# Side-chain changes in a minibinder against a Chloroflexota ester cyclase

The site on this ester cyclase from a Chloroflexota bacterium poses a mixed chemical problem. Its strands display valine, isoleucine and methionine beside hydroxyl groups and backbone polar atoms, with charged residues nearby. A binder has to cover the nonpolar surface while compensating the polar groups from which it displaces water.

Target sequence: MSEQENIKIARQYTENLSKHTNDANRTLLADDVRTDASGERQAMNKDQTLMYNERFLSAFPDLHFDVKDIIAQGDHVVTTWVASGTHTKPLSLPGGGSLPATNRKASVPGVTVATIRNNKITHQMITWDQVSFLMQLGLMTEQDLMAMARR

The starting design is a 77-residue minibinder with two helices: MKKKKKKKKKKKLIKRFKKLYKLIKRLYKNTEKLLEFMKSLSDDNKEELIKIIEAVRKQEKEMMEKIEELIKEVKKR

Backbone model:
């Protein structure tokens, strides 16, 4: 498959997130997809990947991805982006529980490397600035980190 | 002419990947600072949080390695 077609697939996946039509991403993911994302200790399957996206989309109803670059090389497409939104609904946390709405805005950079075969995403690596995210939501300062560690 | 145009495209692509590498390296350094801070706290209750932060750092390093592999692939073209 051409690198240009692979770019279209990666672009569409990211656009579906910004449009809050994440269920459409089900058709872009291979049935045996594996997704490795920052903060997740285990690779995610297809349903888990869609649920991962939904956690953020539900917590940030105005979530939008500003795509900064899309680079294809072989079967890989690298998308760089800035994700922005306002935290107005509960956000599920890794390890359980949820974070009540902070009503704060966040804008964080990230990179996704998608491996695309037969017009389906078979693997994703998603890396984004989680430390800055928590700080922008007011959840992580040096003092907050010290208080968390005492608990 | 064709050689110059191909060489210029390759150099531009490598520069774009190096910009991405620099971004991930910045995230990696910030995660490392957080991890060092957490480890400096003498508190047994922090071990699970440290494991999560270590996993984040590991994944950031794996992303840097992936970008380096892509740069090598571009150079072979």
């Amino acid at each position: 498959m051409s690198e240009q077609e692979n770019i279209k697939i990666a672009r569409q996946y990211t656009e579906n997130l910004s449009k809050h039509t994440n269920d459409a991403n089900r058709t872009l993911l291979a049935d045996d997809v594996r997704t490795d994302a920052s903060g997740e200790r285990q690779a995610m399957n297809k349903d888990q990947t869609l649920m991962y996206n939904e956690r953020f989309l539900s917590a940030f109803p105005d979530l939008h991805f500003d795509v900064k670059d899309i680079i294809a090389q072989g079967d890989h497409v690298v998308t760089t982006w800035v994700a922005s939104g306002t935290h107005t609904k509960p956000l599920s946390l890794p390890g359980g529980g949820s974070l009540p709405a902070t009503n704060r805005k966040a804008s964080v950079p990230g990179v996704t490397v998608a491996t695309i075969r037969n017009n389906k995403i078979t693997h994703q690596m998603i890396t984004w600035d989680q430390v800055s995210f928590l700080m922008q939501l007011g959840l992580m300062t040096e003092q907050d980190l010290m208080a968390m560690a005492r608990r | 002419m064709k050689k110059k145009k191909k060489k210029k495209k390759k150099k531009k692509l490598i520069k774009r990947f190096k910009k991405l590498y620099k971004l991930i390296k910045r995230l990696y350094k910030n995660t490392e600072k957080l991890l060092e801070f957490m480890k400096s706290l003498s508190d047994d209750n922090k071990e699970e949080l440290i494991k999560i932060i270590e996993a984040v750092r590991k994944q950031e390093k794996e992303m840097m390695e992936k970008i380096e592999e892509l740069i090598k692939e571009v150079k072979k073209r």

All structures and outcomes here reflect a computed picture of the interface, and none is a laboratory measurement. Each mutant is made from, and compared with, the baseline, meaning the best design up to that point.

## L49Y, I52D and Q59W

Together, L49Y, I52D and Q59W are predicted to weaken binding greatly. On helix 2, binder Gln59 hydrogen-bonds to target Thr127 and the backbone of Asp36 and Ile126, whereas tryptophan only rests against Asp36. Binder Asp52 gains a salt bridge to target Arg41, and position 49 stays out of contact. The lost hydrogen bonds are a plausible cause, although Q59W is not tested alone.

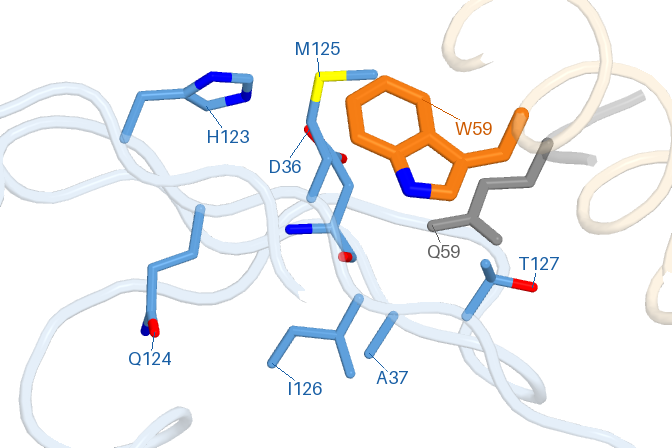
Q59W near target Asp36, Ile126 and Thr127, with the old side chain gray, the new one orange and target residues blue. Only one of the repeated predictions is pictured each time, with dashes for its possible hydrogen bonds; some don't hold up in repeat predictions, and the text doesn't count them.

## R16K, F17D and L70N

The mutant carrying R16K, F17D and L70N has far weaker predicted binding. In the baseline, binder Arg16 pairs with target Asp69, Phe17 covers target Ile71, Gln73 and Val78, and Leu70 meets target Gln73 and His76. The mutant cannot be placed reliably on the target, so its contacts are unknown. Swapping nonpolar side chains for aspartate and asparagine probably suits this patch poorly.

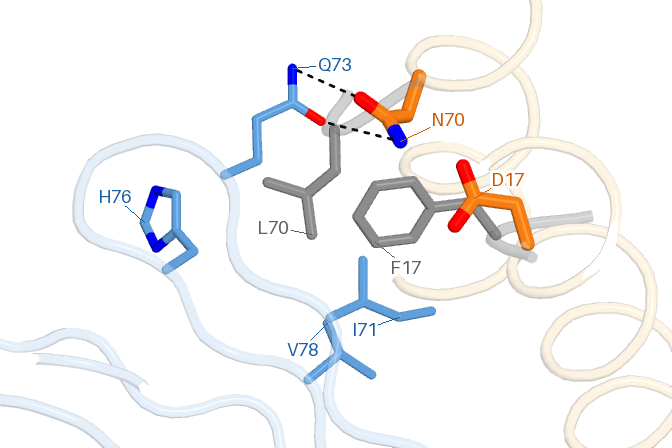
L70N and F17D with target Ile71, Gln73, His76 and Val78.

## K33L

K33L leaves predicted binding essentially unchanged. Neither lysine nor leucine at this helix 1 position keeps contact with the target, so the added nonpolar surface has no partner.

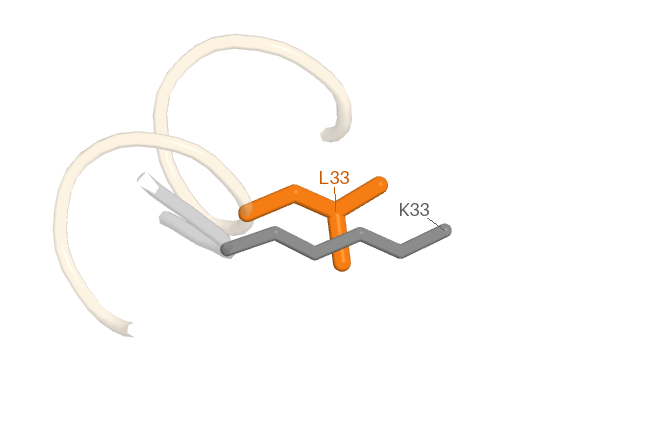
K33L, with no target residue near enough to draw.

## R77L

R77L has little effect on predicted binding. The binder's terminal arginine forms a salt bridge with target Glu3 and a hydrogen bond with Gln73, while leucine only grazes Gln73. Polar links at a chain end may be too mobile or solvated to contribute much.

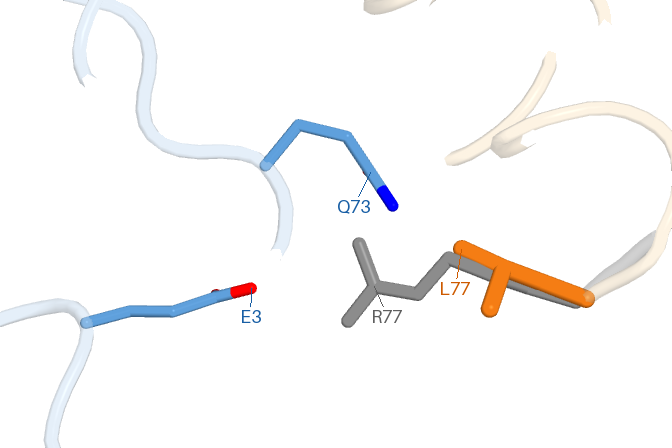
R77L beside target Glu3 and Gln73.

## A55L

A55L is predicted to strengthen binding. Alanine on helix 2 reaches only target Arg41, but leucine lies along Gly39, Glu40 and Arg41 of that loop. Binder Gln59 also shifts its hydrogen bonds from the backbone of target Asp36 and Ile126 toward that of Ala37 and Gly39. Fuller coverage of the loop probably explains the gain, and Leu55 enters the baseline.

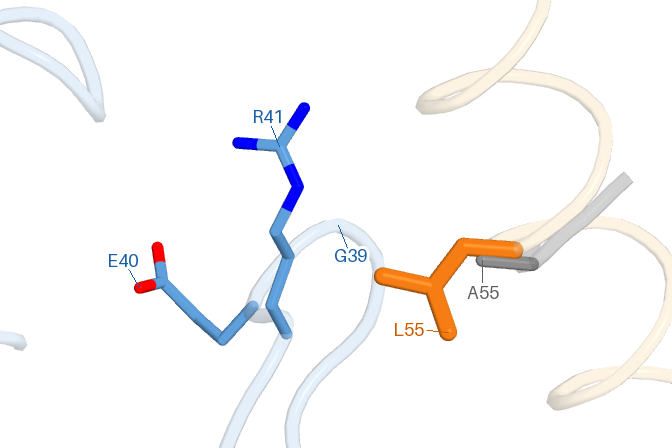
A55L beside target Gly39, Glu40 and Arg41.

## V56I

With V56I, predicted binding stays about level. Valine on helix 2 skims target Ser38, Gly39 and Gln130, and the larger isoleucine sits more firmly against the last two. The closer fit brings no evident benefit, so valine stays.

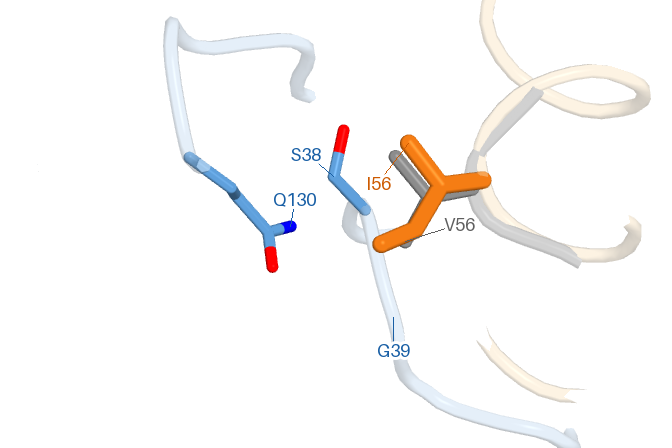
V56I among target Ser38, Gly39 and Gln130.

## M63S, K66S and R77H

Combining M63S, K66S and R77H is predicted to weaken binding sharply. Binder Met63 spans target Val111, Val113, Met125 and Thr127, whereas serine offers only a hydrogen bond to Thr127. Binder Ser66 gives up lysine's contacts with target His76 and Met125 and scarcely reaches Val113. Binder His77 loses the terminal polar links, but R77L tolerates that loss, which points to the uncovered nonpolar strand surface as the likelier cause.

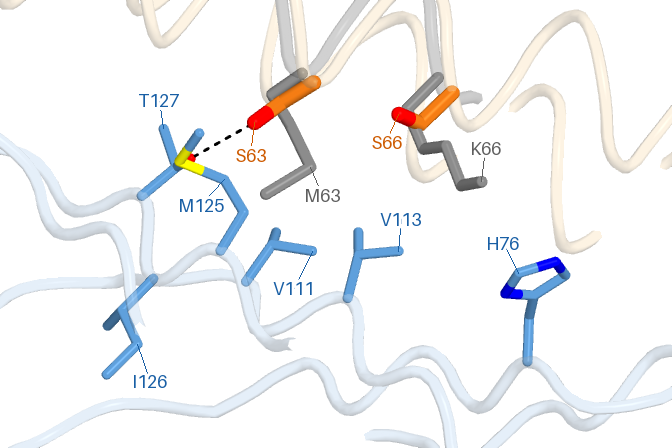
M63S and K66S with target His76, Val111, Val113, Met125 and Thr127.

## N30G, E36N and V56A

Weaker binding is predicted for N30G, E36N and V56A together. Binder Gly30 loses a light touch on target Val131, Ala56 no longer reaches target Ser38, and position 36 remains out of contact. Binder Gln59 also trades hydrogen bonds to the backbone of target Gly39 and Glu40 for bonding to Asp36. A looser hold on this loop may contribute, as may glycine's tendency to destabilize helices.

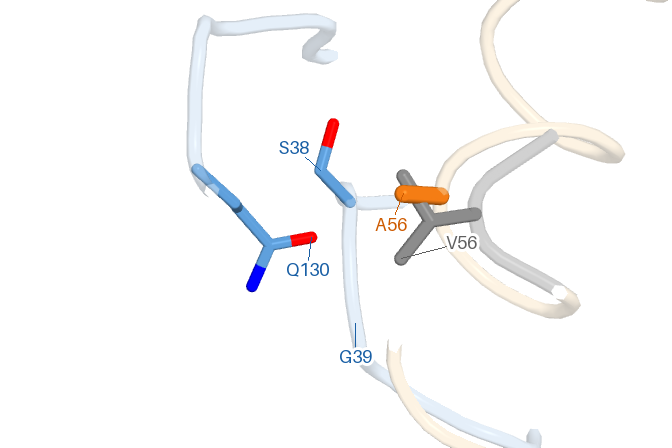
V56A near target Ser38, Gly39 and Gln130.

## L27M, Q59N and E62D

The changes L27M, Q59N and E62D are predicted to strengthen binding. On helix 1, Met27 keeps leucine's contacts with target Trp128 and Asp129 and adds Pro109. The shorter amide of binder Asn59 gives up bonding to the backbone around target Gly39 and hydrogen-bonds to Thr127 and the Ile126 backbone. Binder Asp62, like glutamate, only brushes target Met125. Either the wider packing or the relocated amide could be responsible, and all three changes join the baseline.

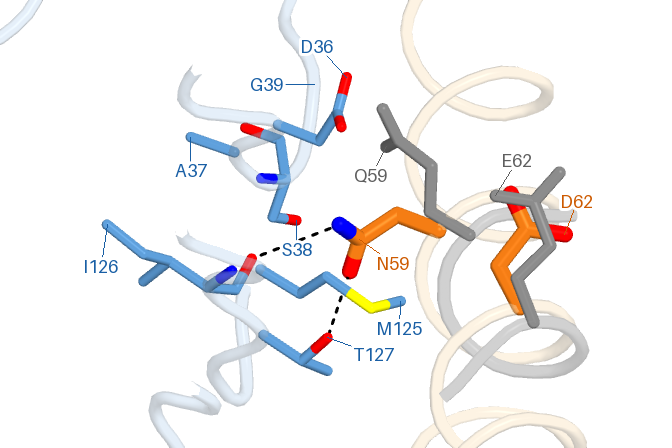
Q59N and E62D with target Ser38, Gly39, Met125, Ile126 and Thr127.

## D43M

D43M makes no appreciable difference to predicted binding. The position lies in the loop between the binder's helices, where neither side chain engages the target consistently.

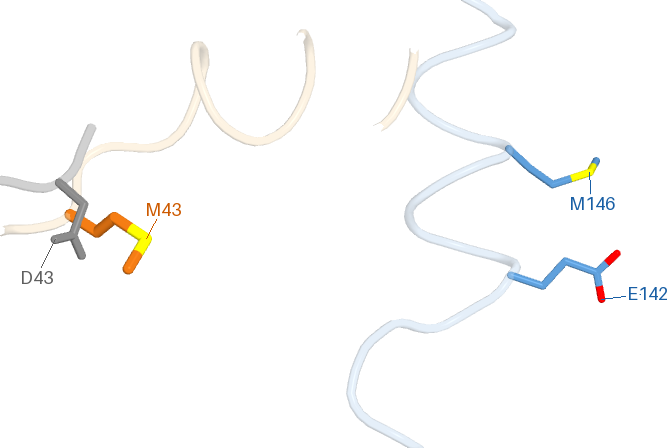
D43M with target Glu142 and Met146.

## D62P, K66M and V74I

As a set, D62P, K66M and V74I are predicted to weaken binding. Binder Met66 retains target Val113 but loses His76 and Met125, while Ile74 meets target Gln73 as valine does. Binder Pro62 contacts target Met125, yet proline lacks the backbone NH that a helix uses. Distortion of helix 2 is therefore a reasonable suspect, and it might spread to helix 1, which loses contacts with target Pro109, Thr127 and Val131.

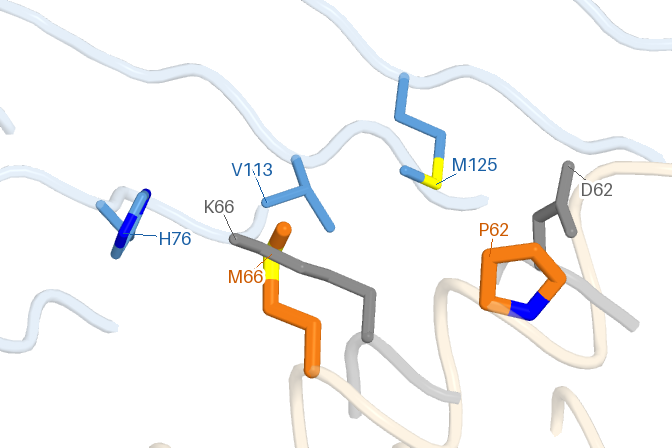
K66M and D62P beside target His76, Val113 and Met125.

## R26L

Predicted binding is much the same with R26L. Neither arginine nor leucine at this helix 1 position holds a lasting target contact, so removing the charge breaks no steady pairing across the interface.

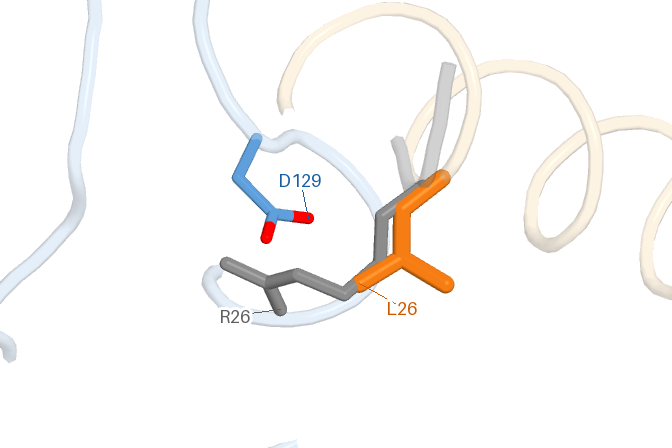
R26L with target Asp129.

## L13A

L13A is predicted to be neutral for binding. Leucine on helix 1 rests against target Ile71 and alanine falls short of it, suggesting that this peripheral contact is dispensable.

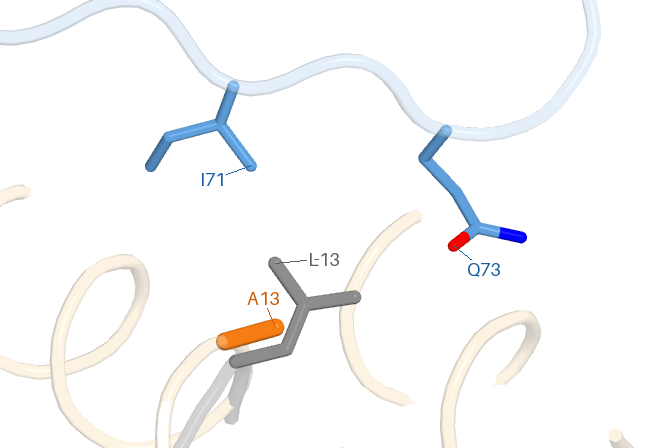
L13A near target Ile71 and Gln73.

## L13I

L13I also leaves predicted binding about where it is. The β-branched isoleucine makes only glancing contact with target Ile71, again implying that little depends on close packing here.

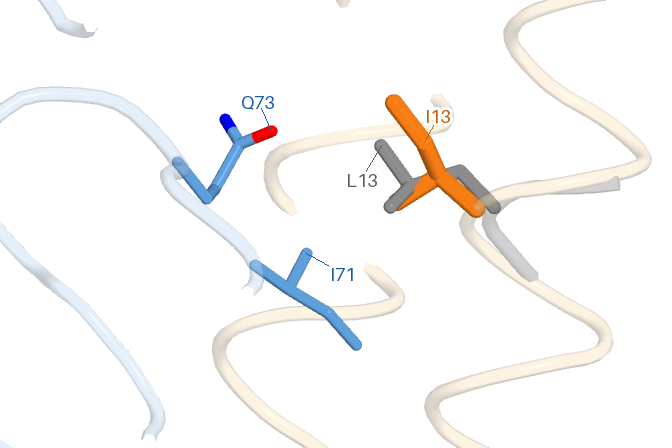
L13I near target Ile71 and Gln73.

## N30Q

For N30Q, predicted binding roughly matches the baseline. Both amides lie against target Val131 from helix 1, and the extra methylene finds no new partner.

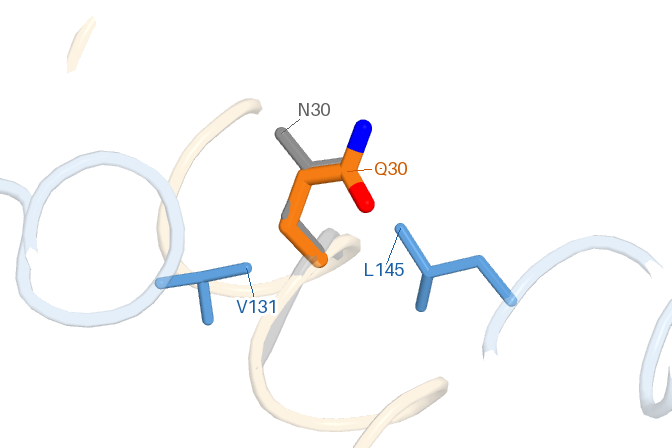
N30Q with target Val131 and Leu145.

## N30Q, L55A and M63E

N30Q, L55A and M63E together are predicted to weaken binding severely. N30Q is neutral alone and keeps its contact with target Val131, which directs suspicion to the others. L55A reverses an earlier gain and uncovers target Gly39. Binder Glu63 hydrogen-bonds to target Thr127 but brings a carboxylate against Val111, Val113 and Met125, where shedding water is probably costly.

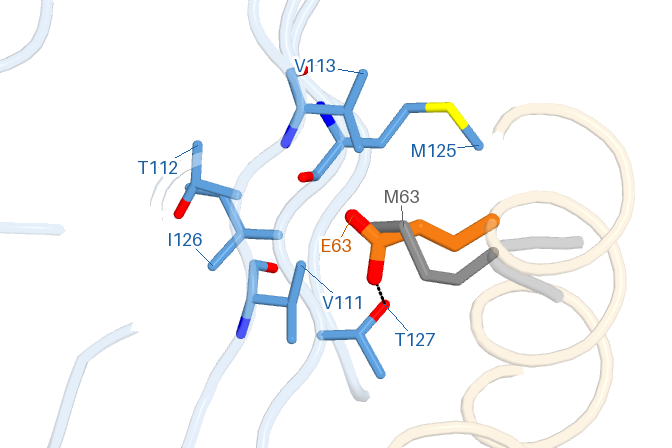
M63E over target Val111, Val113, Met125 and Thr127.

## L13K, K66H and E73A

The combination of L13K, K66H and E73A yields no clear shift in predicted binding. Binder Lys13 keeps target Ile71 and adds hydrogen bonds to Gln73 and the Ala72 backbone. Binder Ala73 settles against target Gln73, which glutamate only skims. Binder His66 retains target Val113 but loses His76 and Met125. Either gains offset losses, or those Lys66 contacts matter little.

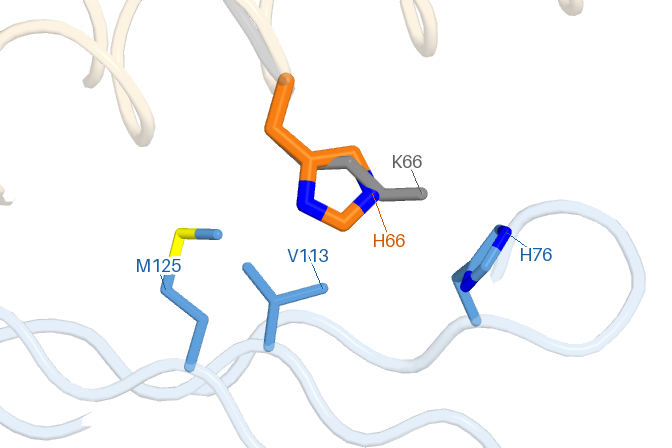
K66H beside target His76, Val113 and Met125.

## L13Q, M27A and K66D

A large loss of binding is predicted with L13Q, M27A and K66D. Binder Gln13 makes the same contacts as the tolerated Lys13, so it is an unlikely cause. Binder Ala27 abandons target Pro109, Trp128 and Asp129, and its helix 1 neighbours lose packing too. Binder Asp66 hardly reaches target Met125 and puts a short, charged group where lysine's methylenes cover nonpolar surface. Both changes may contribute.

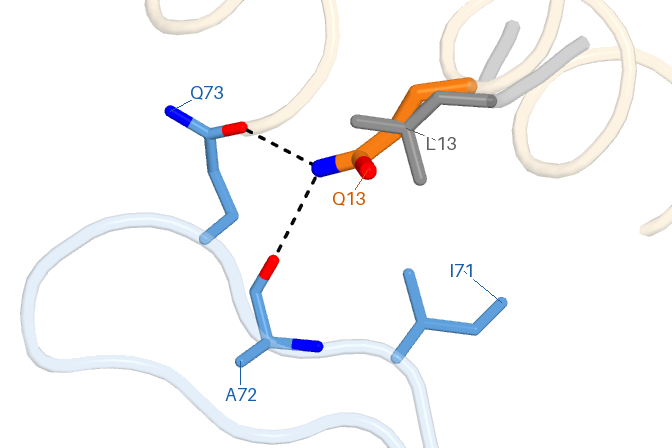
L13Q with target Ile71, Ala72 and Gln73.

## E73D

E73D is predicted neither to strengthen nor to weaken binding appreciably. Near the end of helix 2, glutamate lightly touches target Gln73 and His76, and aspartate grazes only Gln73, so there seems little to lose.

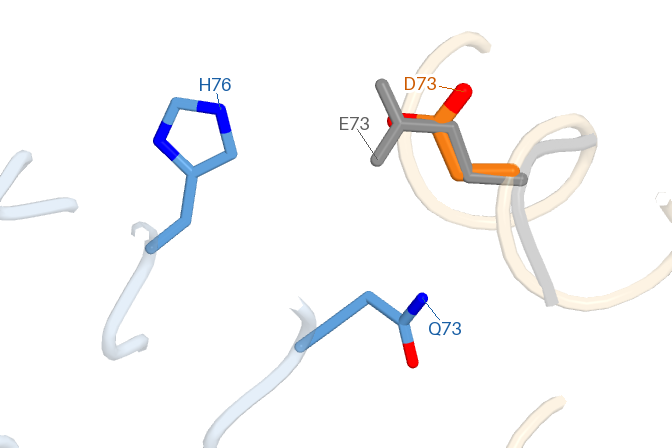
E73D near target Gln73 and His76.

## The resulting design and what the predictions favor

The best design carries L27M, A55L, Q59N and E62D, and is predicted to bind more strongly than the starting design.

Final sequence: MKKKKKKKKKKKLIKRFKKLYKLIKRMYKNTEKLLEFMKSLSDDNKEELIKIIELVRKNEKDMMEKIEELIKEVKKR

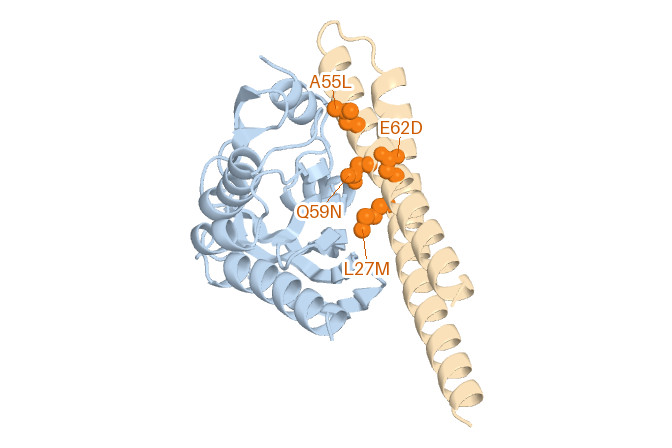
The whole final complex, with the target pale blue, the binder pale orange and side chains that differ from the start as orange spheres.

The predictions favor sizeable nonpolar side chains around a small polar centre. Binder Leu55 covers the target loop at Gly39 and Arg41, and is the only gain traced to a single change. Combined changes support Met63 over target Val111, Val113 and Met125, and Met27 against target Pro109 and Trp128. They also support an amide at binder position 59, where asparagine bonds to target Thr127 and the Ile126 backbone. Binder Arg16, Phe17 and Leu70 appear worth keeping as a group, supplying a charge partner for target Asp69 and packing around Ile71 and Gln73. Lysine suits binder position 66, although histidine is tolerated in one combination.

The substitutions tried singly at binder positions 13, 26, 30, 33, 43, 56, 73 and 77 barely alter predicted binding. The features to avoid are inferred from mutants with several changes: acidic residues at binder positions 17, 63 or 66, small side chains at 27 or 63, a bulky aromatic at 59, and glycine or proline within the helices.